Designing an antibody Fv against a methyltransferase DNA-binding domain

This site asks a binder to cover greasy side chains while satisfying the polar groups between them. It lies on the methylated-DNA-[protein]-cysteine S-methyltransferase DNA binding domain-containing protein, where serine-rich loops bearing aromatic and leucine side chains meet helices with acidic residues. All structures and binding effects here are model predictions, not experimental findings.

Target sequence: MEQGTFTDQVYQVVARIPYGRVATYGQIAFFIGAPRSARQVGNALSHTPSFLSLPCHRVVNRLGRTAPGWTEQRRLLEGEGVSFRENGTVDLARSLWRPEE

Starting Fv: VH: QVQLVQSGAEVKKPGASVKVSCRASGYDFVLHSYSWVRQAPGQGLEWMGWIKVSSSRTDYSQKLQGRVTMTTDTSTNTVYMELRTLQSDDTAVYYCARMYGSLDPSDPDYYSFVWGQGTTVTVSS VL: DVVMTQSPLSLPVTLGQPASISCRSSQSLYSSLLGNALNWFQQGPGQSPRRLIYKASNRDSGVPDRFSGSGSGTDFTLKISRVEAEDVGVYYCMQLLHSPETFGGGTKVEIK

Predicted structure:
Amino acid sequence: MEQGTFTDQVYQVVARIPYGRVATYGQIAFFIGAPRSARQVGNALSHTPSFLSLPCHRVVNRLGRTAPGWTEQRRLLEGEGVSFRENGTVDLARSLWRPEE
Amino acid sequence: QVQLVQSGAEVKKPGASVKVSCRASGYDFVLHSYSWVRQAPGQGLEWMGWIKVSSSRTDYSQKLQGRVTMTTDTSTNTVYMELRTLQSDDTAVYYCARMYGSLDPSDPDYYSFVWGQGTTVTVSS
Amino acid sequence: DVVMTQSPLSLPVTLGQPASISCRSSQSLYSSLLGNALNWFQQGPGQSPRRLIYKASNRDSGVPDRFSGSGSGTDFTLKISRVEAEDVGVYYCMQLLHSPETFGGGTKVEIK
């Protein structure tokens, strides 16, 4: 897969994450047909063009952890109704995006 | 209509810091990114950096790295730019600009780019 | 950094005559997802910049049809078919594809 095509697909999937839901880096990689590329998903999101508006705050790791050093991410998610467990991770059972149909 | 309202003019001495605010109207603050651009008297536009609210990521011009910090306050829909260790050549009009690019061309804000009114910062001894 | 080179730097023009401004980038501004990520801005004396053109050729809302943008990749042009007095000011191109975002040096349009 060409690097530019992969990055474009990442952006298209992330743009569709609904308000109040989260997706994992691995889930996004799976949706674009590159299930072993979760790190590359993270890299693509870190280089999003400045003008392109994506709900990057709705992306968490496979354990539901927010990005290290991004203290506002949890507040943004809680403002959308996303639940956190006592250990500081998103309650994925309640909040994971499950695109069907 | 989105409006960006910046804080008022400032006069500073060399070595001081300035923090300029830029308040955005509207409920989509989190989905936008903001650039700061300055213009010294009689000069062109100089990009200073940007902040993307949804990712909390910043990218600063290399010339200003270490002296500039951009932050947001989502409770007031406000973006801040702080420039430290001011020198006389930092005298300029400082603009914030809101950027929005949607992947959905039916979005009424598809590829919008809105400038604030500018804030004059004068650094003199 | 992507270098944006505008020409001419100064463009005196007779009222009612056409004007043409060139902008060249040191790297391609084309993206298959995002198109040609090139904006044109107009800045009147003492005013904030105003966007005229986005994605190289699309007029922004409220921009008169005498303004048009063209080009792709590395070479771009802004044209004013008939210059009016209100068109006086400095025009800047800006690329948005490569970080850091960069501006051209500006073209000052004056009525002679």
């Amino acid at each position: 897969m060409e690097q530019g095509t992969f990055t474009d697909q990442v952006y298209q999937v992330v743009a569709r994450i609904p308000y109040g839901r989260v997706a994992t880096y691995g889930q996004i990689a799976f949706f674009i047909g590159a299930p072993r590329s979760a790190r590359q998903v993270g890299n693509a999101l870190s280089h999003t063009p400045s003008f392109l508006s994506l709900p990057c705050h709705r992306v968490v790791n496979r354990l539901g952890r927010t990005a290290p050093g991004w203290t506002e991410q949890r507040r943004l998610l809680e403002g959308e109704g996303v639940s956190f467990r006592e250990n500081g991770t998103v309650d994925l059972a309640r909040s994971l995006w499950r695109p069907e149909e | 209509q989105v409006q960006l309202v910046q804080s008022g003019a400032e006069v500073k001495k060399p070595g001081a810091s300035v923090k300029v605010s830029c308040r955005a109207s509207g409920y989509d603050f989190v989905l936008h990114s903001y650039s700061w651009v300055r213009q010294a008297p009689g000069q062109g536009l100089e990009w200073m950096g940007w902040i993307k609210v949804s990712s909390s990521r910043t990218d600063y011009s290399q010339k200003l790295q270490g002296r500039v910090t951009m932050t947001t306050d989502t409770s007031t829909n406000t973006v801040y730019m702080e420039l430290r260790t001011l020198q006389s050549d930092d005298t300029a009009v400082y603009y914030c600009a809101r950027m929005y690019g949607s992947l959905d061309p039916s979005d009424p804000d598809y590829y919008s780019f809105v400038w604030g009114q500018g804030t004059t910062v004068t650094v003199s001894s | 950094d992507v270098v944006m080179t505008q020409s001419p730097l100064s463009l005196p023009v007779t009222l009612g005559q056409p004007a043409s401004i060139s902008c060249r980038s040191s790297q391609s501004l084309y993206s298959s997802l995002l198109g040609n990520a090139l904006n044109w801005f107009q800045q009147g004396p003492g005013q904030s910049p105003r966007r005229l053109i986005y994605k190289a050729s699309n007029r922004d809302s409220g921009v008169p049809d005498r303004f048009s943008g063209s080009g792709s990749g590395t070479d771009f042009t802004l044209k004013i078919s008939r210059v009016e007095a209100e068109d006086v000011g400095v025009y800047y191109c800006m690329q948005l594809l490569h970080s850091p975002e960069t501006f051209g040096g500006g073209t000052k349009v004056e009525i002679k």

Numbering is sequential along each chain. Binder residues carry VH or VL, and unprefixed residues belong to the target. Each trial modifies the reference, the best design so far, and is compared with it.

1. VH K52D replaces a CDR-H2 lysine that lies against T48 and S50 and hydrogen-bonds to the backbone of P49, S50 and L52. Predicted affinity falls sharply, and the model cannot place the variant reliably. The lysine probably donates to a cluster of carbonyl oxygens, which a short, negative aspartate would repel.

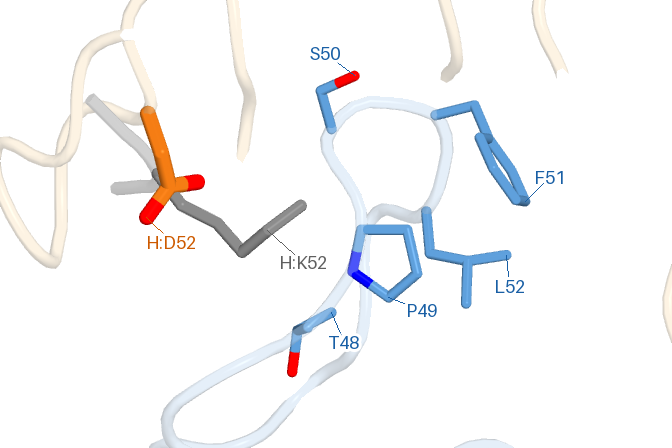
VH K52D beside target T48 to L52, with the old side chain gray, the new one orange and target residues blue. Throughout, dashed lines are the polar contacts of just the one model drawn; the text follows the consensus of the predictions, so the two can differ.

2. VH S33L + VH S55L + VH Y100L + VH L103Y changes residues that, respectively, hydrogen-bond to the S50 backbone, touch W70, touch S53, and meet A15 and L52. The variant is far less likely to bind, by the model, and its position is uncertain. Losing the VH S33 hydroxyl or crowding the interface could be responsible.

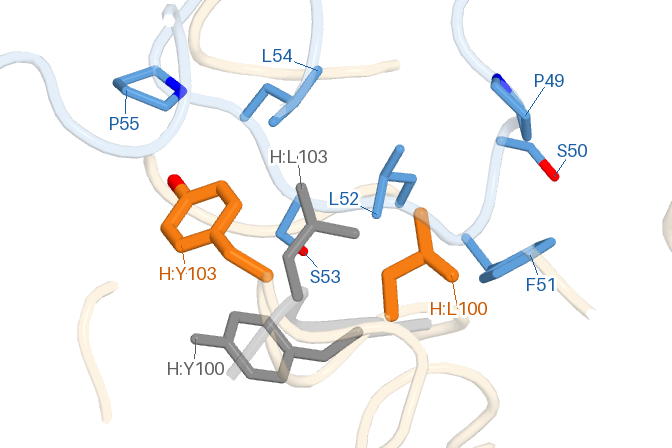
VH L103Y and VH Y100L near target P49 to P55, overlaid on the reference pose.

3. VH R57L + VH Y111F + VL L33H + VL E101L alters, in order, contacts with S46, with F51, with helix residues D8, Y11 and Q12, and a hydrogen bond to S50. Computed binding goes down, and no dependable structure emerges. Leucine cannot reproduce the glutamate's hydrogen bond, though any of the replacements may contribute.

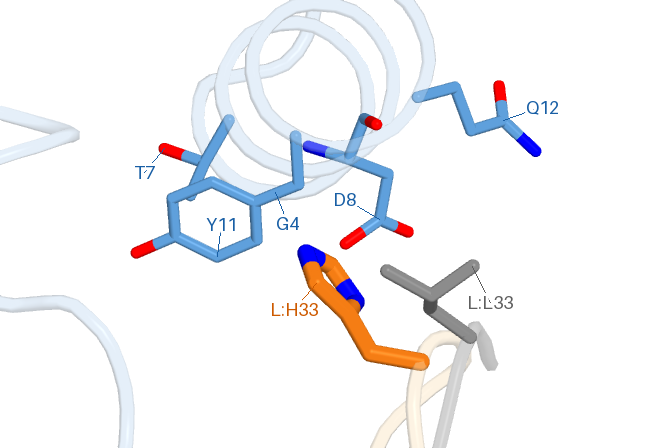
VL L33H near target D8, Y11 and Q12, overlaid on the reference pose.

4. VH L31N + VH S54R changes a leucine whose backbone bonds to S53 and a serine that only grazes W70 and L76. This is a better predicted binder and becomes the reference. VH N31 keeps the backbone bond, VH R54 reaches H57 and L76, and VL S31 gains a hydrogen bond to D8. Arginine's longer reach may help, but its effect is not isolated.

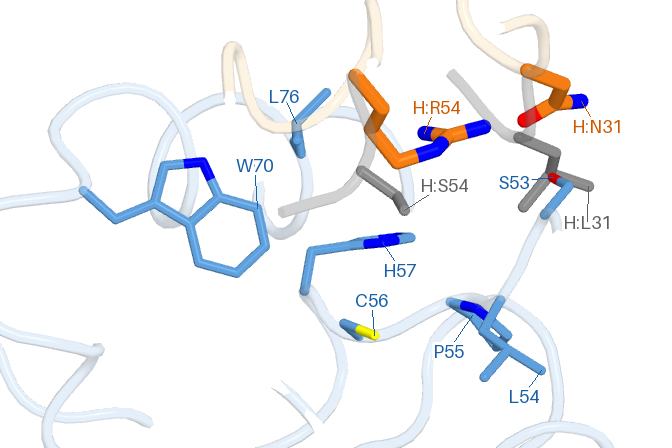
VH S54R and VH L31N with target S53, H57, W70 and L76.

5. VH L103W enlarges a CDR-H3 leucine now nestled against Y11, A15 and L52. Predicted affinity falls steeply, leaving no trustworthy pose. The hydrophobic space between helix and loop probably accommodates leucine but not a rigid indole.

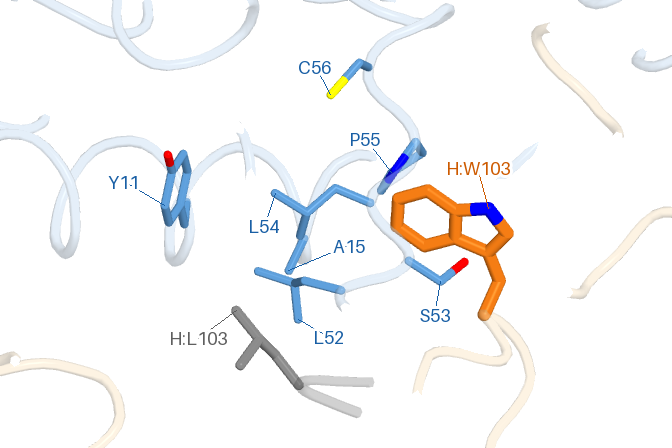
VH L103W near target Y11, A15 and L52, overlaid on the reference pose.

6. VL E101D shortens the CDR-L3 acid that hydrogen-bonds to S50. Computed binding goes up greatly, and the replacement is carried forward. Aspartate keeps the bond, while VH K52 loses contact with T48 and VL L34 with F51. These contacts do not explain the gain; perhaps the shorter side chain holds its carboxylate in place with less flexibility to surrender.

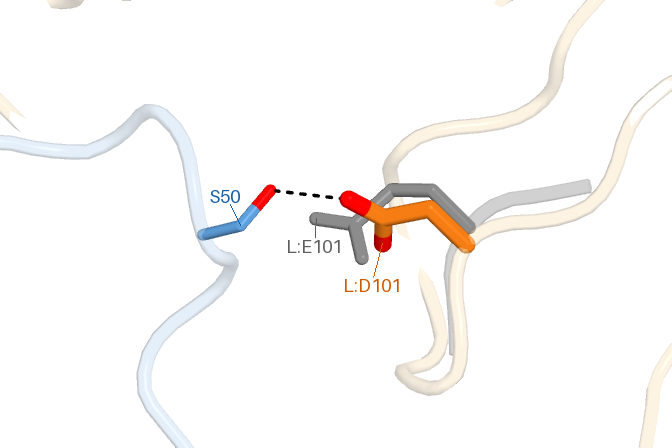
VL E101D beside target S50.

7. VH H32A + VH S55G + VH F113Y + VL A37I changes a serine resting on W70 and an alanine that just brushes F51; VH H32 and VH F113 have no consistent target contact. Predicted affinity rises, and all four replacements enter the reference. VH G55 bonds to W70 through its backbone and VL I37 presses against F51. Closer backbone approach and fuller coverage of the phenyl ring are plausible causes, although the other two positions, still out of contact, could affect loop shape.

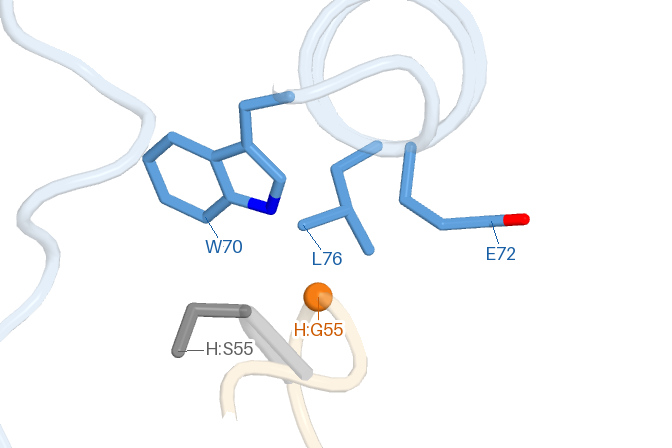
VH S55G with target W70, E72 and L76.

8. VH S102L + VL L33R replaces a serine at the fringe of L52 and a leucine that covers D8, Y11 and Q12 while its backbone bonds to D8. The result is a much poorer predicted binder. VH L102 only skims L52 and S53, and VL R33 keeps the other contacts but leaves Y11. Uncovering that aromatic ring may be the cost.

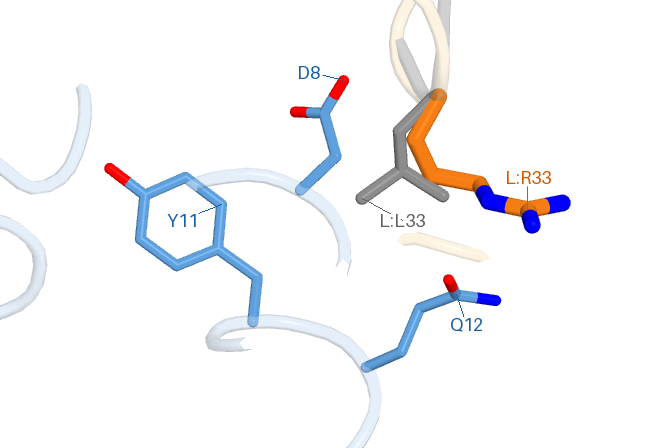
VL L33R with target D8, Y11 and Q12.

9. VH N31L + VH M99H + VL S31K + VL I37A changes, respectively, a backbone partner of S53, a methionine against S50 and F51, a hydrogen-bond partner of D8, and the isoleucine on F51. Computed binding goes down heavily. VH L31 and VH H99 preserve their contacts, and VL K31 forms a salt bridge with D8 and bonds to the G4 backbone. However, VL A37 scarcely reaches F51, VH R54 shifts from L76 toward S53, L54 and P55, and VH G55 and VH R57 release W70. These losses apparently outweigh the new polar contacts.

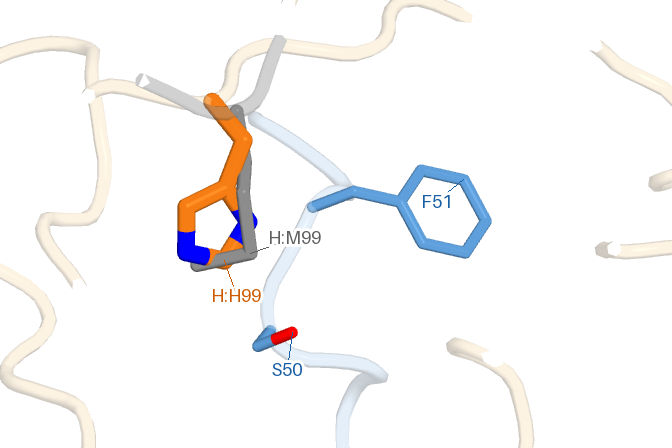
VH M99H beside target S50 and F51.

10. VH G55F + VL S31N replaces the glycine bonded to W70 and the serine bonded to D8. By the model, the variant is much less likely to bind. Both bonds survive, and VH F55 adds contact with H57, W70 and L76, so the contacts do not explain the drop. A bulky ring may strain a turn suited to glycine, or asparagine may fit poorly.

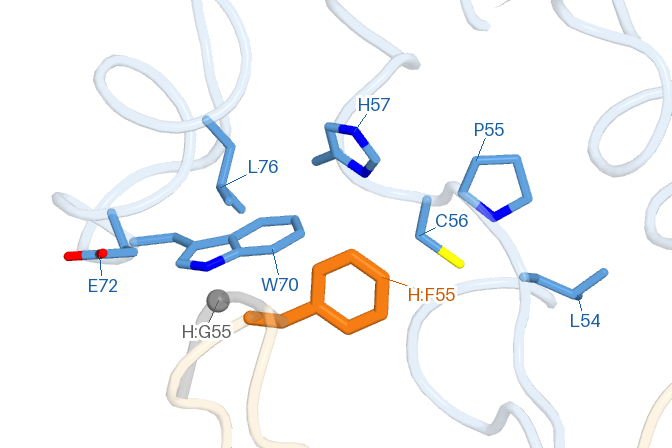
VH G55F among target H57, W70 and L76.

11. VH K52R + VH L103I + VH Y111G + VL D101P changes, in order, the lysine bonded to the loop backbone, the leucine on Y11 and L52, a tyrosine on F51 and the acid bonded to S50. Predicted affinity falls a long way, and the binding geometry is unresolved. Arginine preserves the charge, but glycine removes a ring and proline a carboxylate, so several supports probably weaken together.

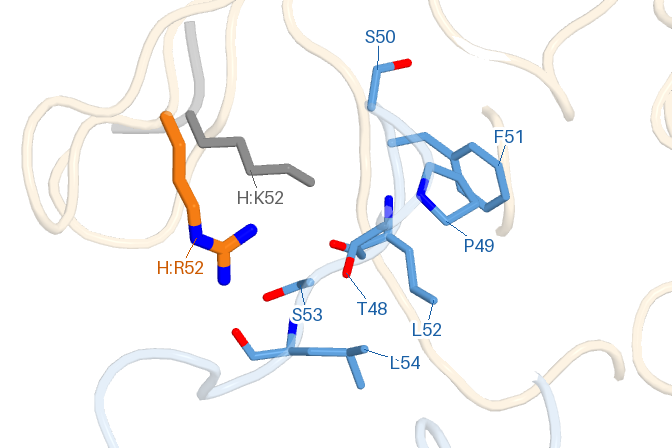
VH K52R near target P49, S50 and L52, overlaid on the reference pose.

12. VH R54T + VL L33Y replaces the arginine touching L76 and the leucine spanning D8, Y11 and Q12. Computed binding goes down sharply. VH T54 still meets L76. VL Y33 gains a hydrogen bond to Q12 but loses Y11 and the backbone bond to D8, suggesting a poorer fit on the helix; the lost positive charge may also matter.

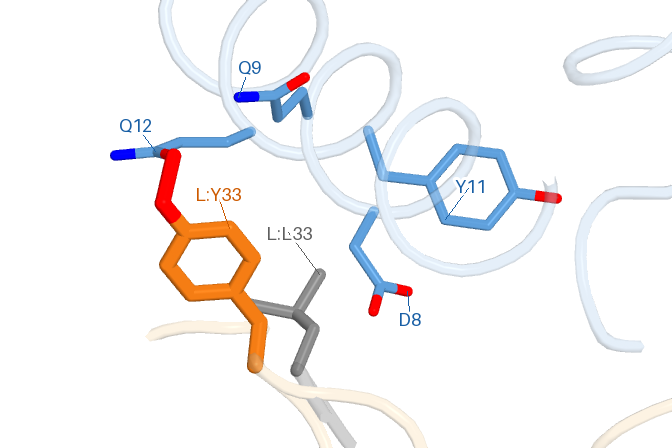
VL L33Y with target D8, Y11 and Q12.

13. VH R54Q + VH S102Y changes the same arginine on L76 and the serine at the edge of L52. The pair makes a far poorer predicted binder. VH Q54 retains L76, while VH Y102 meets S53 and VH Y100 loses it. The new ring may disturb CDR-H3, or the neutral glutamine may be at fault.

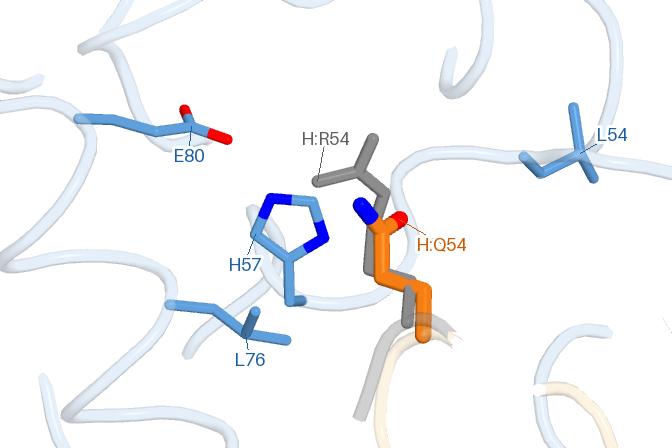
VH R54Q near target H57, L76 and E80.

14. VH G101Q + VL L33N replaces a glycine that bonds backbone to backbone with F51 and S53, and the leucine on D8, Y11 and Q12. Predicted affinity falls greatly. VH Q101 touches F51 without those bonds, VH Y100 leaves S53, and VH L103 leaves Y11 and L52. VL N33 bonds to Q12 but gives up Y11 and its backbone bond to D8. A side chain at VH 101 likely prevents close pairing of the loops, though the light-chain losses could contribute.

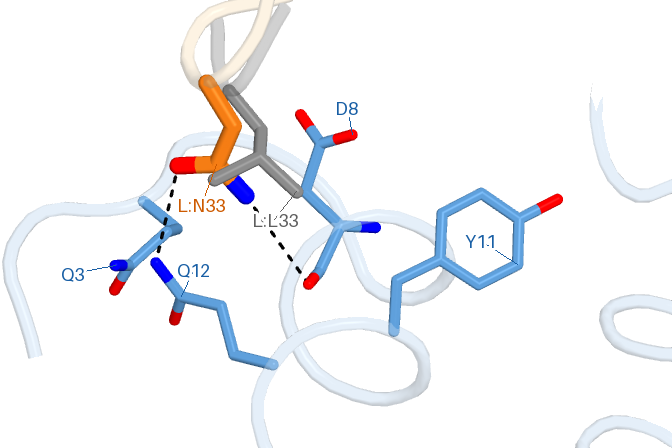
VL L33N with target D8, Y11 and Q12.

15. VH N31E + VL L96N changes the asparagine whose backbone bonds to S53 and a leucine against F51. Computed binding is essentially unchanged, and the reference stays. VH E31 hydrogen-bonds to S53 and VL N96 still touches F51. Both positions seem to tolerate these polar residues, unless their effects cancel.

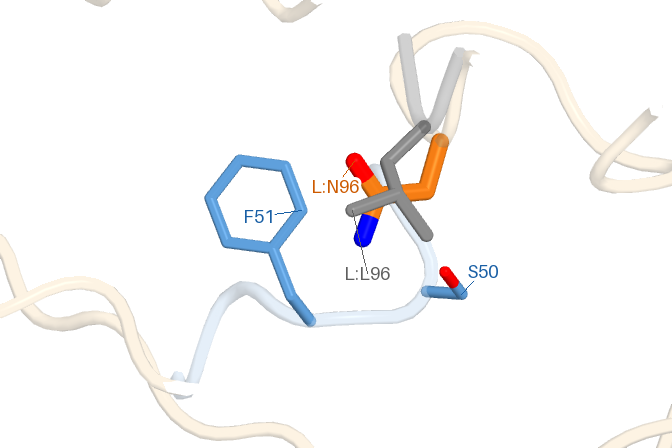
VL L96N beside target S50 and F51.

16. VH G55Y + VH M99Q + VL L34V + VL I37Q alters residues contacting, respectively, W70, both S50 and F51, L52, and F51. This variant is far less likely to bind, by the model. VH Y55 keeps the W70 bond and reaches H57, VH Q99 adds a bond to S50, VL V34 switches to F51, and VL Q37 stays on it. VH K52 gains a bond to T48 and VH S56 meets E72, but VH R54 leaves L76, and VH Y100 and VH G101 lose S53. Polar amides around F51 and bulk at VH 55 may both unsettle the fit.

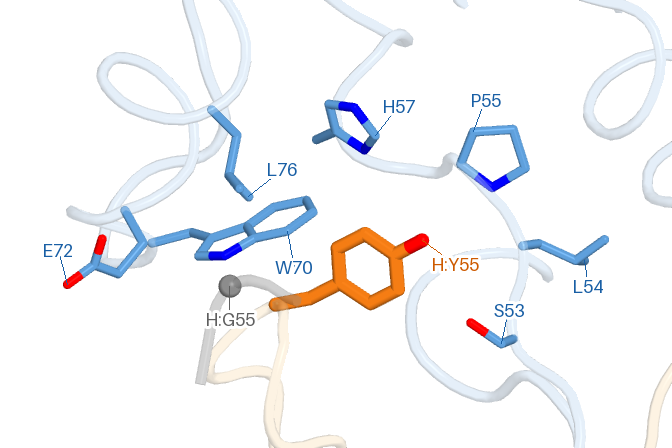
VH G55Y near target H57, W70 and E72.

17. VH R54K exchanges the arginine on L76 for another long, positive side chain. Predicted affinity holds about level, so the reference is retained. VH K54 also lies against L76, suggesting that the guanidinium group itself is dispensable.

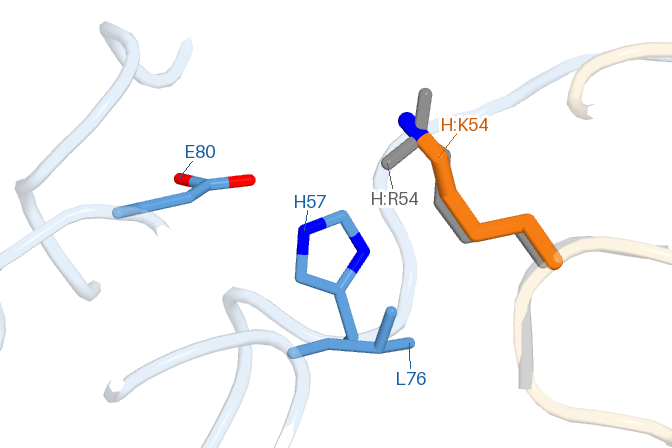
VH R54K near target H57, L76 and E80.

The best design is the reference from trial 7, a far better predicted binder than the start, with a confidently modelled interface. It carries VH L31N + VH H32A + VH S54R + VH S55G + VH F113Y + VL A37I + VL E101D.

Final Fv: VH: QVQLVQSGAEVKKPGASVKVSCRASGYDFVNASYSWVRQAPGQGLEWMGWIKVRGSRTDYSQKLQGRVTMTTDTSTNTVYMELRTLQSDDTAVYYCARMYGSLDPSDPDYYSYVWGQGTTVTVSS VL: DVVMTQSPLSLPVTLGQPASISCRSSQSLYSSLLGNILNWFQQGPGQSPRRLIYKASNRDSGVPDRFSGSGSGTDFTLKISRVEAEDVGVYYCMQLLHSPDTFGGGTKVEIK

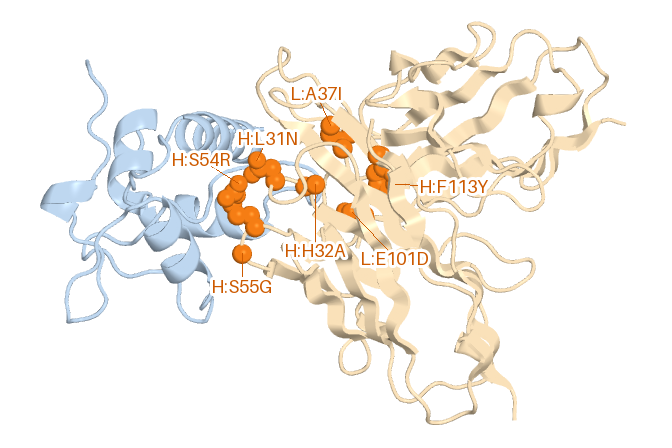
The final complex, with the target pale blue, the binder pale orange and side chains that differ from the start as orange spheres.

The predictions favor a binder that grips the P49 to S53 loop through precise polar contacts: lysine at VH 52 and serine at VH 33 for its backbone, glycine at VH 101 for close pairing, and aspartate over glutamate at VL 101 for S50. They favor mostly hydrophobic cover around F51 from VH M99, VH Y111 and VL I37, with leucines at VH 103, VL 33 and VL 34 for Y11 and L52. At the edges, the preferred designs have VL S31 and VL S32 bonding to D8, glycine at VH 55 beside W70, and arginine or lysine at VH 54 on L76.

The clearest things to avoid are aspartate at VH 52 and tryptophan at VH 103. Bulk at VH 55, VH 101 or VH 102 and polar replacements of VL L33 also accompany predicted losses, though only in combinations. Extra contacts alone do not make a better predicted binder here.